# Tuning an antibody against a bacterial TPM domain-containing protein

The target, a bacterial TPM domain-containing protein: MRWYKNIYLGDNARKKKSAIIAKAEAHRFQHDIYFIVLSSTEGNLLEMMSAVQLLQPHYRQPYVWEKLFVVGIAKGYDEAVMTMAAVITDTYNATGAFDVAEYLGIRVDA

The starting antibody Fv, heavy and light variable domains: VH: QVQLVQSGPEVKKPGTSMKISCKASGFTFDDASVQWVRQARGQRLEWIGWINAENGKTNYAQKFQERVTITRDMSTSTAYMELSSLRSEDTAVYYCAASTDDFLLGEYWGQGTLVTVSS VL: DIQMTQSPSSLSASVGDRVTITCRASQSVDFLLNWYQQKPGRAPKLLIYAADLLESGVPSRFSGSGSGTDFTLTISSLQPEDFATYYCQQASSSRRTFGQGTKLEIK

Here is the predicted structure of the unmutated complex.
Amino acid sequence: MRWYKNIYLGDNARKKKSAIIAKAEAHRFQHDIYFIVLSSTEGNLLEMMSAVQLLQPHYRQPYVWEKLFVVGIAKGYDEAVMTMAAVITDTYNATGAFDVAEYLGIRVDA
Amino acid sequence: QVQLVQSGPEVKKPGTSMKISCKASGFTFDDASVQWVRQARGQRLEWIGWINAENGKTNYAQKFQERVTITRDMSTSTAYMELSSLRSEDTAVYYCAASTDDFLLGEYWGQGTLVTVSS
Amino acid sequence: DIQMTQSPSSLSASVGDRVTITCRASQSVDFLLNWYQQKPGRAPKLLIYAADLLESGVPSRFSGSGSGTDFTLTISSLQPEDFATYYCQQASSSRRTFGQGTKLEIK
């Protein structure tokens, strides 16, 4: 699992960023935590995934886990929607398109 | 040091109520869920219910729904479980358990409180 | 409520044996199943969470598997300190439920 350097943070997630990341890397349950993820090798699929969803055995497989790229963290579903919208809105305002990986400068082919 | 300290043992008459306290120290109580479990002698664990310390939301096992009340006091970092209309079948050790994860019973456990209901 | 049925209810085994305990749910609990160890007079201790994830400080001889309705706890080489009762617990429903327990006795 990889983390964007300038990660988008919801207000309720901000003070707990380091703990949220540590728990995710340790495969711990986290209540009401959501990640905004670029999980495709093609680089353009943006998904909102709960921390509990990422504990599913499929996502814990190394070839899946290593491809997950987190661009946002939120606490609460509503905050997650707003965080995802902020990523999309910034991308569109800067580029006129929805290629999030290109806007953020994220390489997904390596 | 993380601790959950429960109130002492109680002896009660049938038809009365009991209330157990569970005081937390050494962790952030407002991030926690507190769950209550009991075990009668030689019996399996029974889940009673839980409370989210942040918002006070509760959920109870169907068996206890009509008789249990779980509360918390944020200023003292204490959770409470009250069971009414006591019967001899309610004789058990009662445990509180706390976790920052609602899907776990608890990372930390209280020492247990023996409640004896006898006529 | 989701009923959890463990099998066997008790067993005896020797040090070094491979031990398998099963847990069946009355409906799917996906992967939201935890295993606890309880020794007499003590509070339960978490062993396995999310069906197959080992809790910190738990020996690697403990493992979990399964999803949906059928789950297994395995002890690969039984040790004397593993004498205890083992419980599965589902967390798929907001109303948690436990299995009946499996008492493990060391011969």

The site combines a target loop spanning His27 to His31, with Phe29 in its middle, and helical residues including Lys23, Val52, Leu55 and Arg60. Numbering runs sequentially along each chain, without an antibody scheme. Every structure and outcome here is computed, and none has been confirmed by experiment. Each variant is compared with the template, the best design so far.

## Heavy CDR-H3 and its light-chain neighbours

Heavy Phe103 packs against target Phe29 and Val52, and heavy Leu104 against Phe29. What happens with Phe103→Pro and Leu104→Phe?

Prediction: The modelled interface deteriorates. No reliable pose emerges, so new contacts cannot be read. Proline may be a poor substitute for a ring that touches two hydrophobic residues.

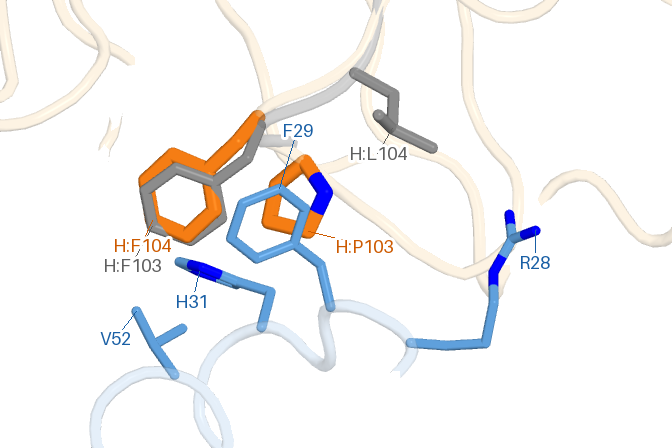
Heavy Phe103→Pro and Leu104→Phe near target Phe29 and Val52, with old side chains gray, new ones orange and target residues blue. Throughout, dashed lines are the polar contacts of just the one model drawn; some don't hold up in repeat predictions, and the text doesn't count them.

Heavy Asp101 touches target Phe29 and hydrogen-bonds to its backbone, while light Leu53 rests on target Arg60. What about heavy Asp101→Glu and Phe103→Pro with light Leu53→Ala?

Prediction: A large deterioration follows, again with an uncertain pose. Lengthening the acid and shrinking two hydrophobic side chains could each contribute.

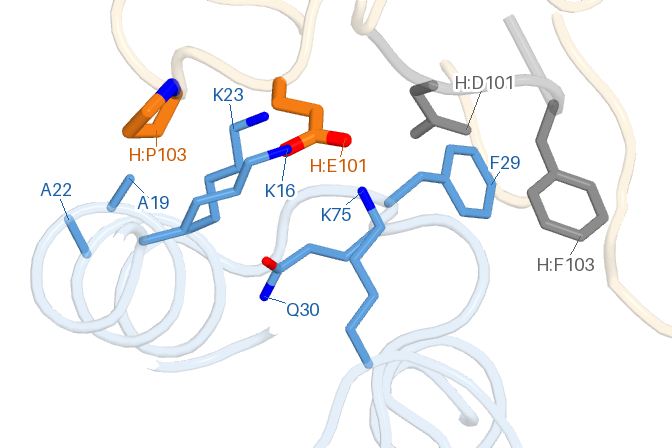
Heavy Asp101→Glu and Phe103→Pro, laid onto the template's pose near target Lys23, Phe29 and Gln30.

Light Phe31 lies against target Val52, Leu55 and Gln56, and light Ala50, like heavy Asp101, touches target Phe29. How do heavy Asp101→Asn, light Phe31→Tyr and light Ala50→Asn fare?

Prediction: The modelled interface deteriorates sharply, and its placement is doubtful. A lost charge or added polar bulk at hydrophobic contacts may be responsible.

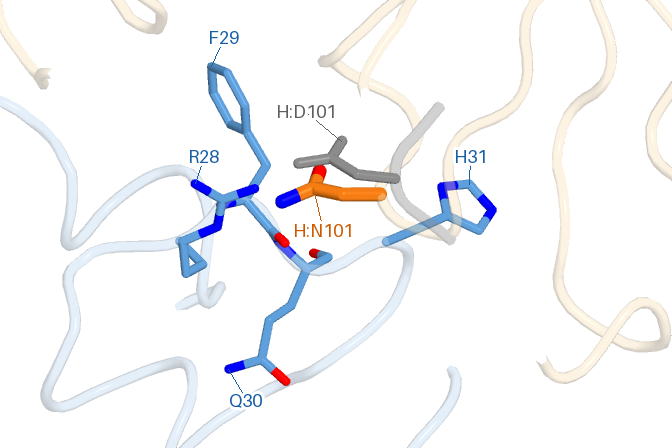
Heavy Asp101→Asn, laid onto the template's pose beside target Arg28 to His31.

Heavy Asp102 touches and hydrogen-bonds to target His31, heavy Leu104 meets target Phe29, and heavy Leu105 has no stable contact. What do Asp102→Gly, Leu104→Phe and Leu105→Ile do?

Prediction: The modelled interface improves greatly, and this variant becomes the template. Gly102 only grazes target His31. Phe104 packs on target Phe29 and Val52, which heavy Phe103 leaves, and Ile105 also reaches Phe29. Heavy Asp101 trades its backbone bond for a salt bridge to target Lys23 and packing on Arg28, while heavy Thr100 gains a backbone hydrogen bond to Lys23. Glycine's flexibility may let the loop resettle, although credit belongs to all three changes together.

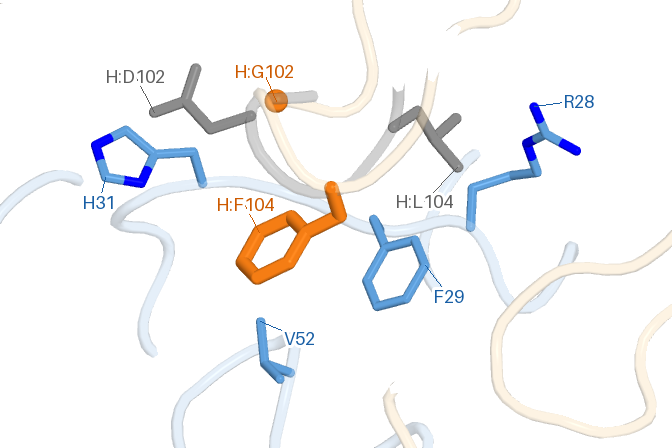
Heavy Leu104→Phe and Asp102→Gly around target Phe29, His31 and Val52.

## Light CDR-L1, CDR-L2 and the heavy loop's acid

Light Phe31 now covers target Val52, Leu55, Gln56 and Pro57, and light Asp52 forms a salt bridge with target Arg60. What follows from Phe31→Met and Asp52→Tyr?

Prediction: The modelled interface deteriorates badly, leaving no dependable pose. Flexible methionine may cover this patch less well than a flat ring, and tyrosine cannot supply the negative charge.

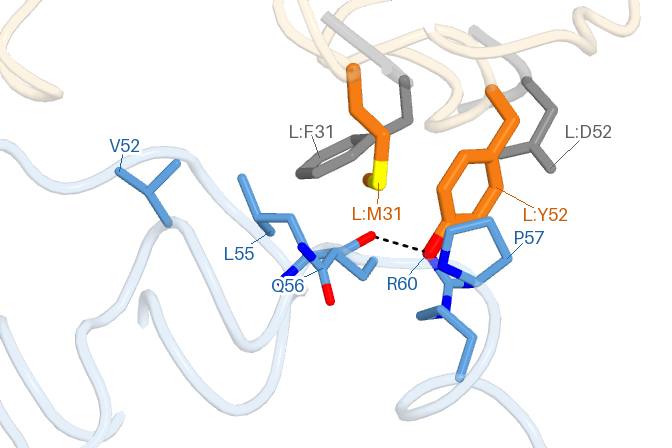
Light Phe31→Met and Asp52→Tyr facing target Val52, Leu55 and Arg60.

Heavy Asp101 pairs with target Lys23 and Arg28, and light Asp30 brushes target Gln56. Where does heavy Asp101→Glu lead, combined with light Asp30→Leu and Phe31→Thr?

Prediction: The deterioration is large and the pose unresolved. Glutamate keeps the charge but may overreach, while threonine offers far less packing surface than phenylalanine.

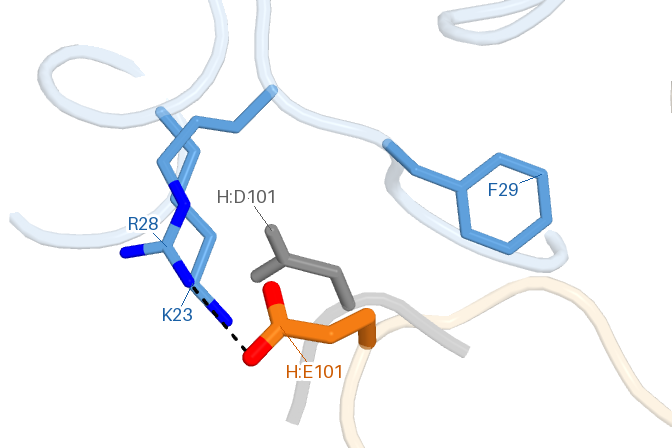
Heavy Asp101→Glu beside target Lys23, Arg28 and Phe29.

## The middle of heavy CDR-H3

In this template, heavy Phe103 rests on target His31, and heavy Gly106 makes no lasting contact. What is the effect of Phe103→Pro and Gly106→Leu?

Prediction: The modelled interface improves, and both changes carry forward. Pro103 still touches target His31 and Leu106 makes no steady contact, so contacts do not explain the gain. Proline may stiffen the loop, and may be tolerable now that heavy Phe104 covers the hydrophobic patch.

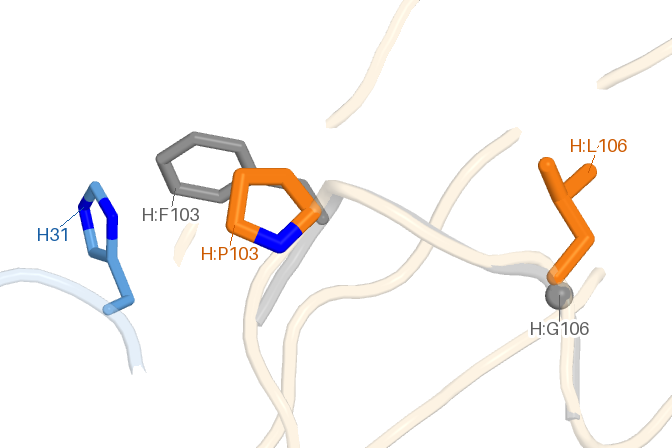
Heavy Phe103→Pro and Gly106→Leu with target His31.

Heavy Phe104 packs on target Phe29, His31 and Val52, whereas heavy Val34 and light Ala91 have no steady target partner. What comes of heavy Val34→Ile and Phe104→Tyr with light Ala91→Val?

Prediction: An improvement results, making this the template. Tyr104 keeps all three partners, and heavy Trp50 newly packs on target His31. Ile34 and Val91 still lack steady contacts and might support the loops from within, but no single change can be credited.

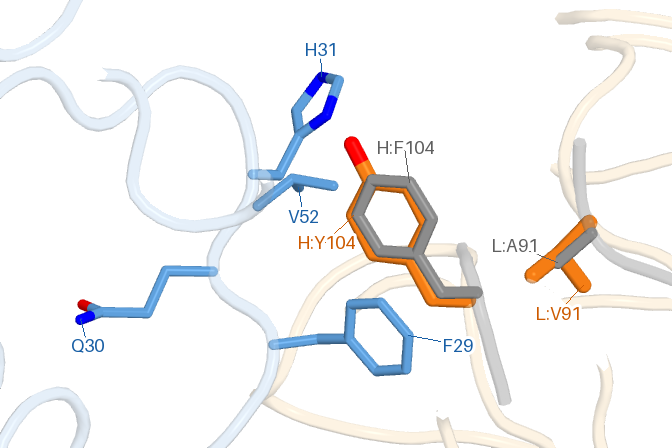
Heavy Phe104→Tyr and light Ala91→Val near target Phe29, His31 and Val52.

Heavy Pro103 and Tyr104 both touch target His31. What if the ring moves one place, through Pro103→Tyr and Tyr104→Leu?

Prediction: The modelled interface deteriorates steeply. Tyr103 touches target His31, but Leu104 holds only Phe29 and Val52. Heavy Trp50 also loses His31, though light Leu53 gains target His27. The ring seems better placed at 104, where it spans three partners.

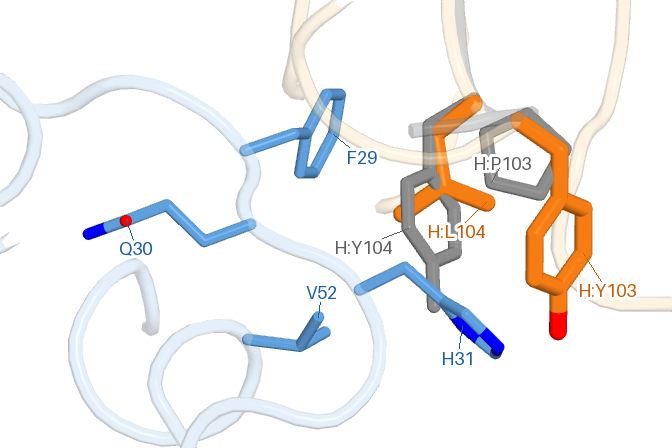
Heavy Tyr104→Leu and Pro103→Tyr around target Phe29, His31 and Val52.

## Around target Arg28 and Phe29

Light framework Tyr49 packs on target Arg28 and Phe29 and hydrogen-bonds to Arg28 and the His27 backbone. How does light Tyr49→Phe do alongside heavy Pro103→Gly and Tyr104→Asp, both at target His31?

Prediction: There is a severe deterioration. Phe49 keeps the packing but neither hydrogen bond, Gly103 loses contact, and Asp104 retains only target Phe29. Heavy Asp101 gains a backbone bond to target His31 but loses its Lys23 bridge and Arg28 packing, and heavy Trp50 lets go. A charge probably suits this hydrophobic patch poorly.

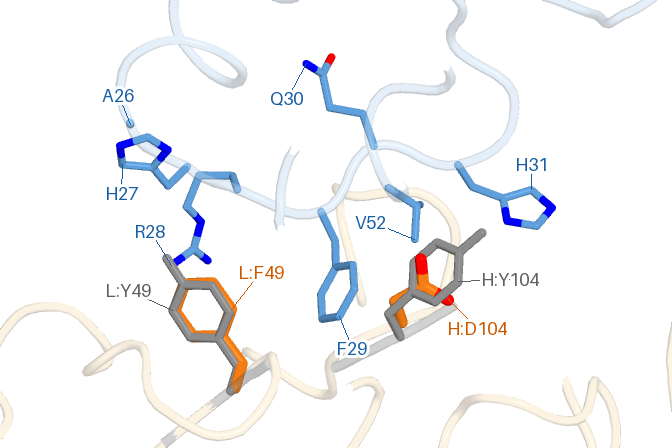
Light Tyr49→Phe and heavy Tyr104→Asp along target Ala26 to His31 and Val52.

Heavy Asp101 bridges target Lys23 and Arg28, and light Phe31 covers the patch around target Leu55. What about Asp101→His with Phe31→Thr?

Prediction: The modelled interface deteriorates markedly, with no trustworthy pose. Histidine cannot offset two positive charges, and the smaller threonine may add to the loss.

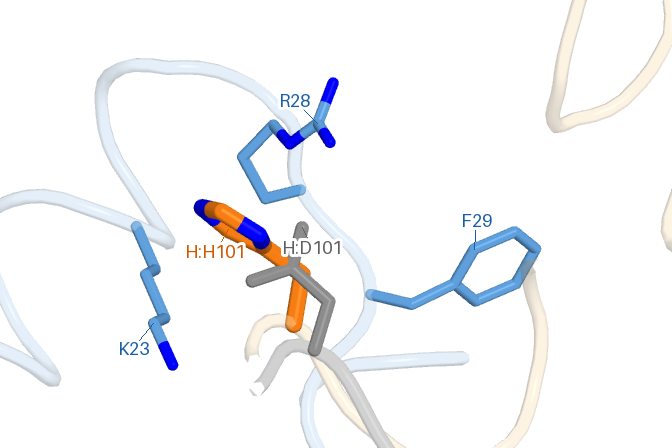
Heavy Asp101→His, laid onto the template's pose near target Lys23, Arg28 and Phe29.

Heavy Glu107 forms a salt bridge with target Arg28, light Tyr49 hydrogen-bonds to it, and light Leu32 touches target Phe29. What do heavy Glu107→Tyr, light Leu32→Val and light Tyr49→Ile bring?

Prediction: They bring a deterioration. Val32 and Ile49 still touch target Phe29, but Tyr107 has no steady contact, and Ile49 loses target His27 and Arg28. Stripping two partners from Arg28 is a plausible cause.

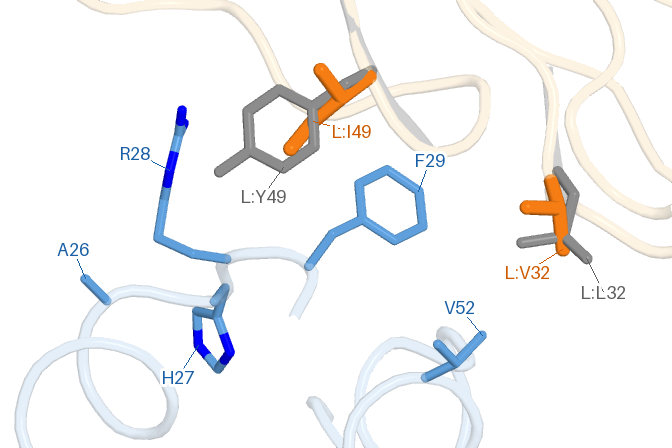
Light Tyr49→Ile and Leu32→Val near target His27, Arg28 and Phe29.

At the same Arg28 bridge and Phe29 contact on the target, what happens with the conservative heavy Glu107→Asp and light Leu32→Ile?

Prediction: The modelled interface deteriorates. Both interactions survive, so the contacts leave this unexplained. A shorter acid or earlier branching may fit less comfortably.

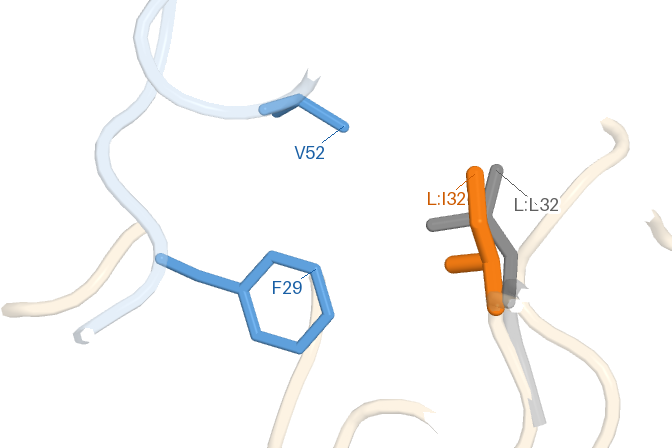
Light Leu32→Ile beside target Phe29 and Val52.

Heavy Gly102 skims target His31, while heavy Tyr104 and Ile105 share target Phe29. What if Gly102→Asp, Tyr104→Leu and Ile105→Leu restore the starting residues?

Prediction: The deterioration is substantial. All three touch target Phe29, but Leu104 and heavy Trp50 lose target His31, and heavy Asp101 leaves target Arg28 while gaining a bridge to Lys16. This supports the idea that the three positions together set the loop's fit.

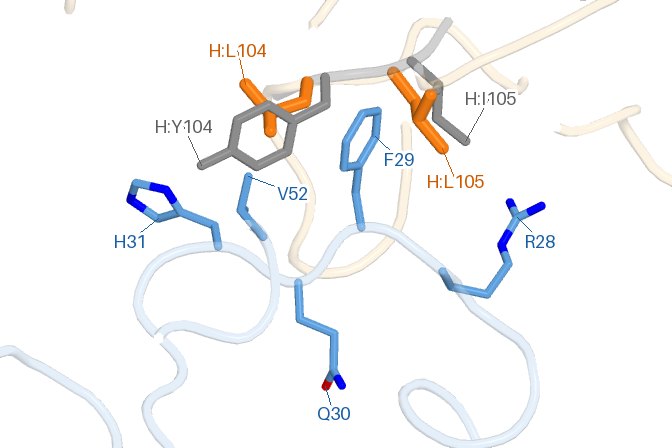
Heavy Tyr104→Leu and Ile105→Leu near target Phe29, His31 and Val52.

Heavy Thr100 bonds through its backbone to target Lys23, light Phe31 reaches from target Val52 to Pro57, and light Tyr49 bonds to target His27 and Arg28. How do Thr100→Ile, Phe31→His and Tyr49→Met fare?

Prediction: The modelled interface deteriorates strongly. Ile100 loses contact, Met49 keeps only its packing, and heavy Trp50 leaves target His31. Light His31 bonds to the target Val52 backbone but loses Pro57. Heavy Tyr104 gains a hydrogen bond to target His31 and light Leu32 reaches Val52, yet these gains apparently cannot repay the losses.

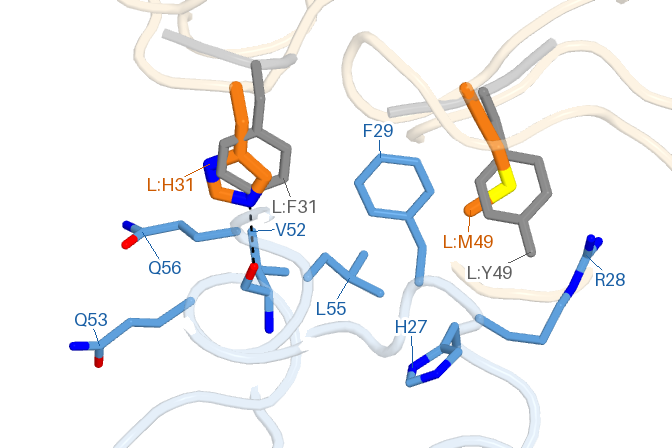
Light Phe31→His and Tyr49→Met near target Arg28, Phe29, Val52 and Leu55.

## What the target wants

The best design overall carries heavy Val34→Ile, Asp102→Gly, Phe103→Pro, Leu104→Tyr, Leu105→Ile and Gly106→Leu, plus light Ala91→Val. Its modelled interface is confidently placed and greatly improved over the start.

Its sequence: VH: QVQLVQSGPEVKKPGTSMKISCKASGFTFDDASIQWVRQARGQRLEWIGWINAENGKTNYAQKFQERVTITRDMSTSTAYMELSSLRSEDTAVYYCAASTDGPYILEYWGQGTLVTVSS VL: DIQMTQSPSSLSASVGDRVTITCRASQSVDFLLNWYQQKPGRAPKLLIYAADLLESGVPSRFSGSGSGTDFTLTISSLQPEDFATYYCQQVSSSRRTFGQGTKLEIK

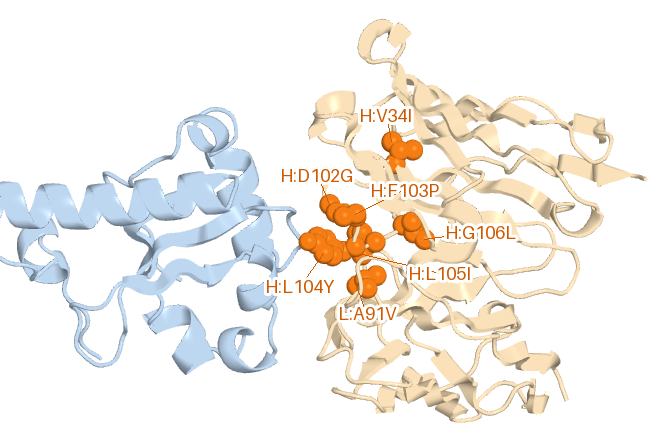
The final complex, with the target pale blue, the antibody pale orange and changed side chains as orange spheres.

The predictions favor hydrophobic packing around target Phe29, supplied by an aromatic ring at heavy 104, heavy Ile105, and light Leu32, Tyr49 and Ala50. Heavy Gly102 and Pro103 suit this loop, with Pro103, Tyr104 and Trp50 meeting target His31. Light Phe31 suits the helical patch from target Val52 to Pro57.

They also favor acids facing the target's positive charges: heavy Asp101 at Lys23 and Arg28, heavy Glu107 and light Glu55 at Arg28, and light Asp52 at Arg60. Heavy Asp31 and Glu54 pair with target Lys16 and Lys75.

The predictions argue against leucine or aspartate at heavy 104, replacing heavy Asp101 or light Phe31, and losing the hydroxyl of light Tyr49. Because the changes always come in groups, these preferences remain inferences about individual positions.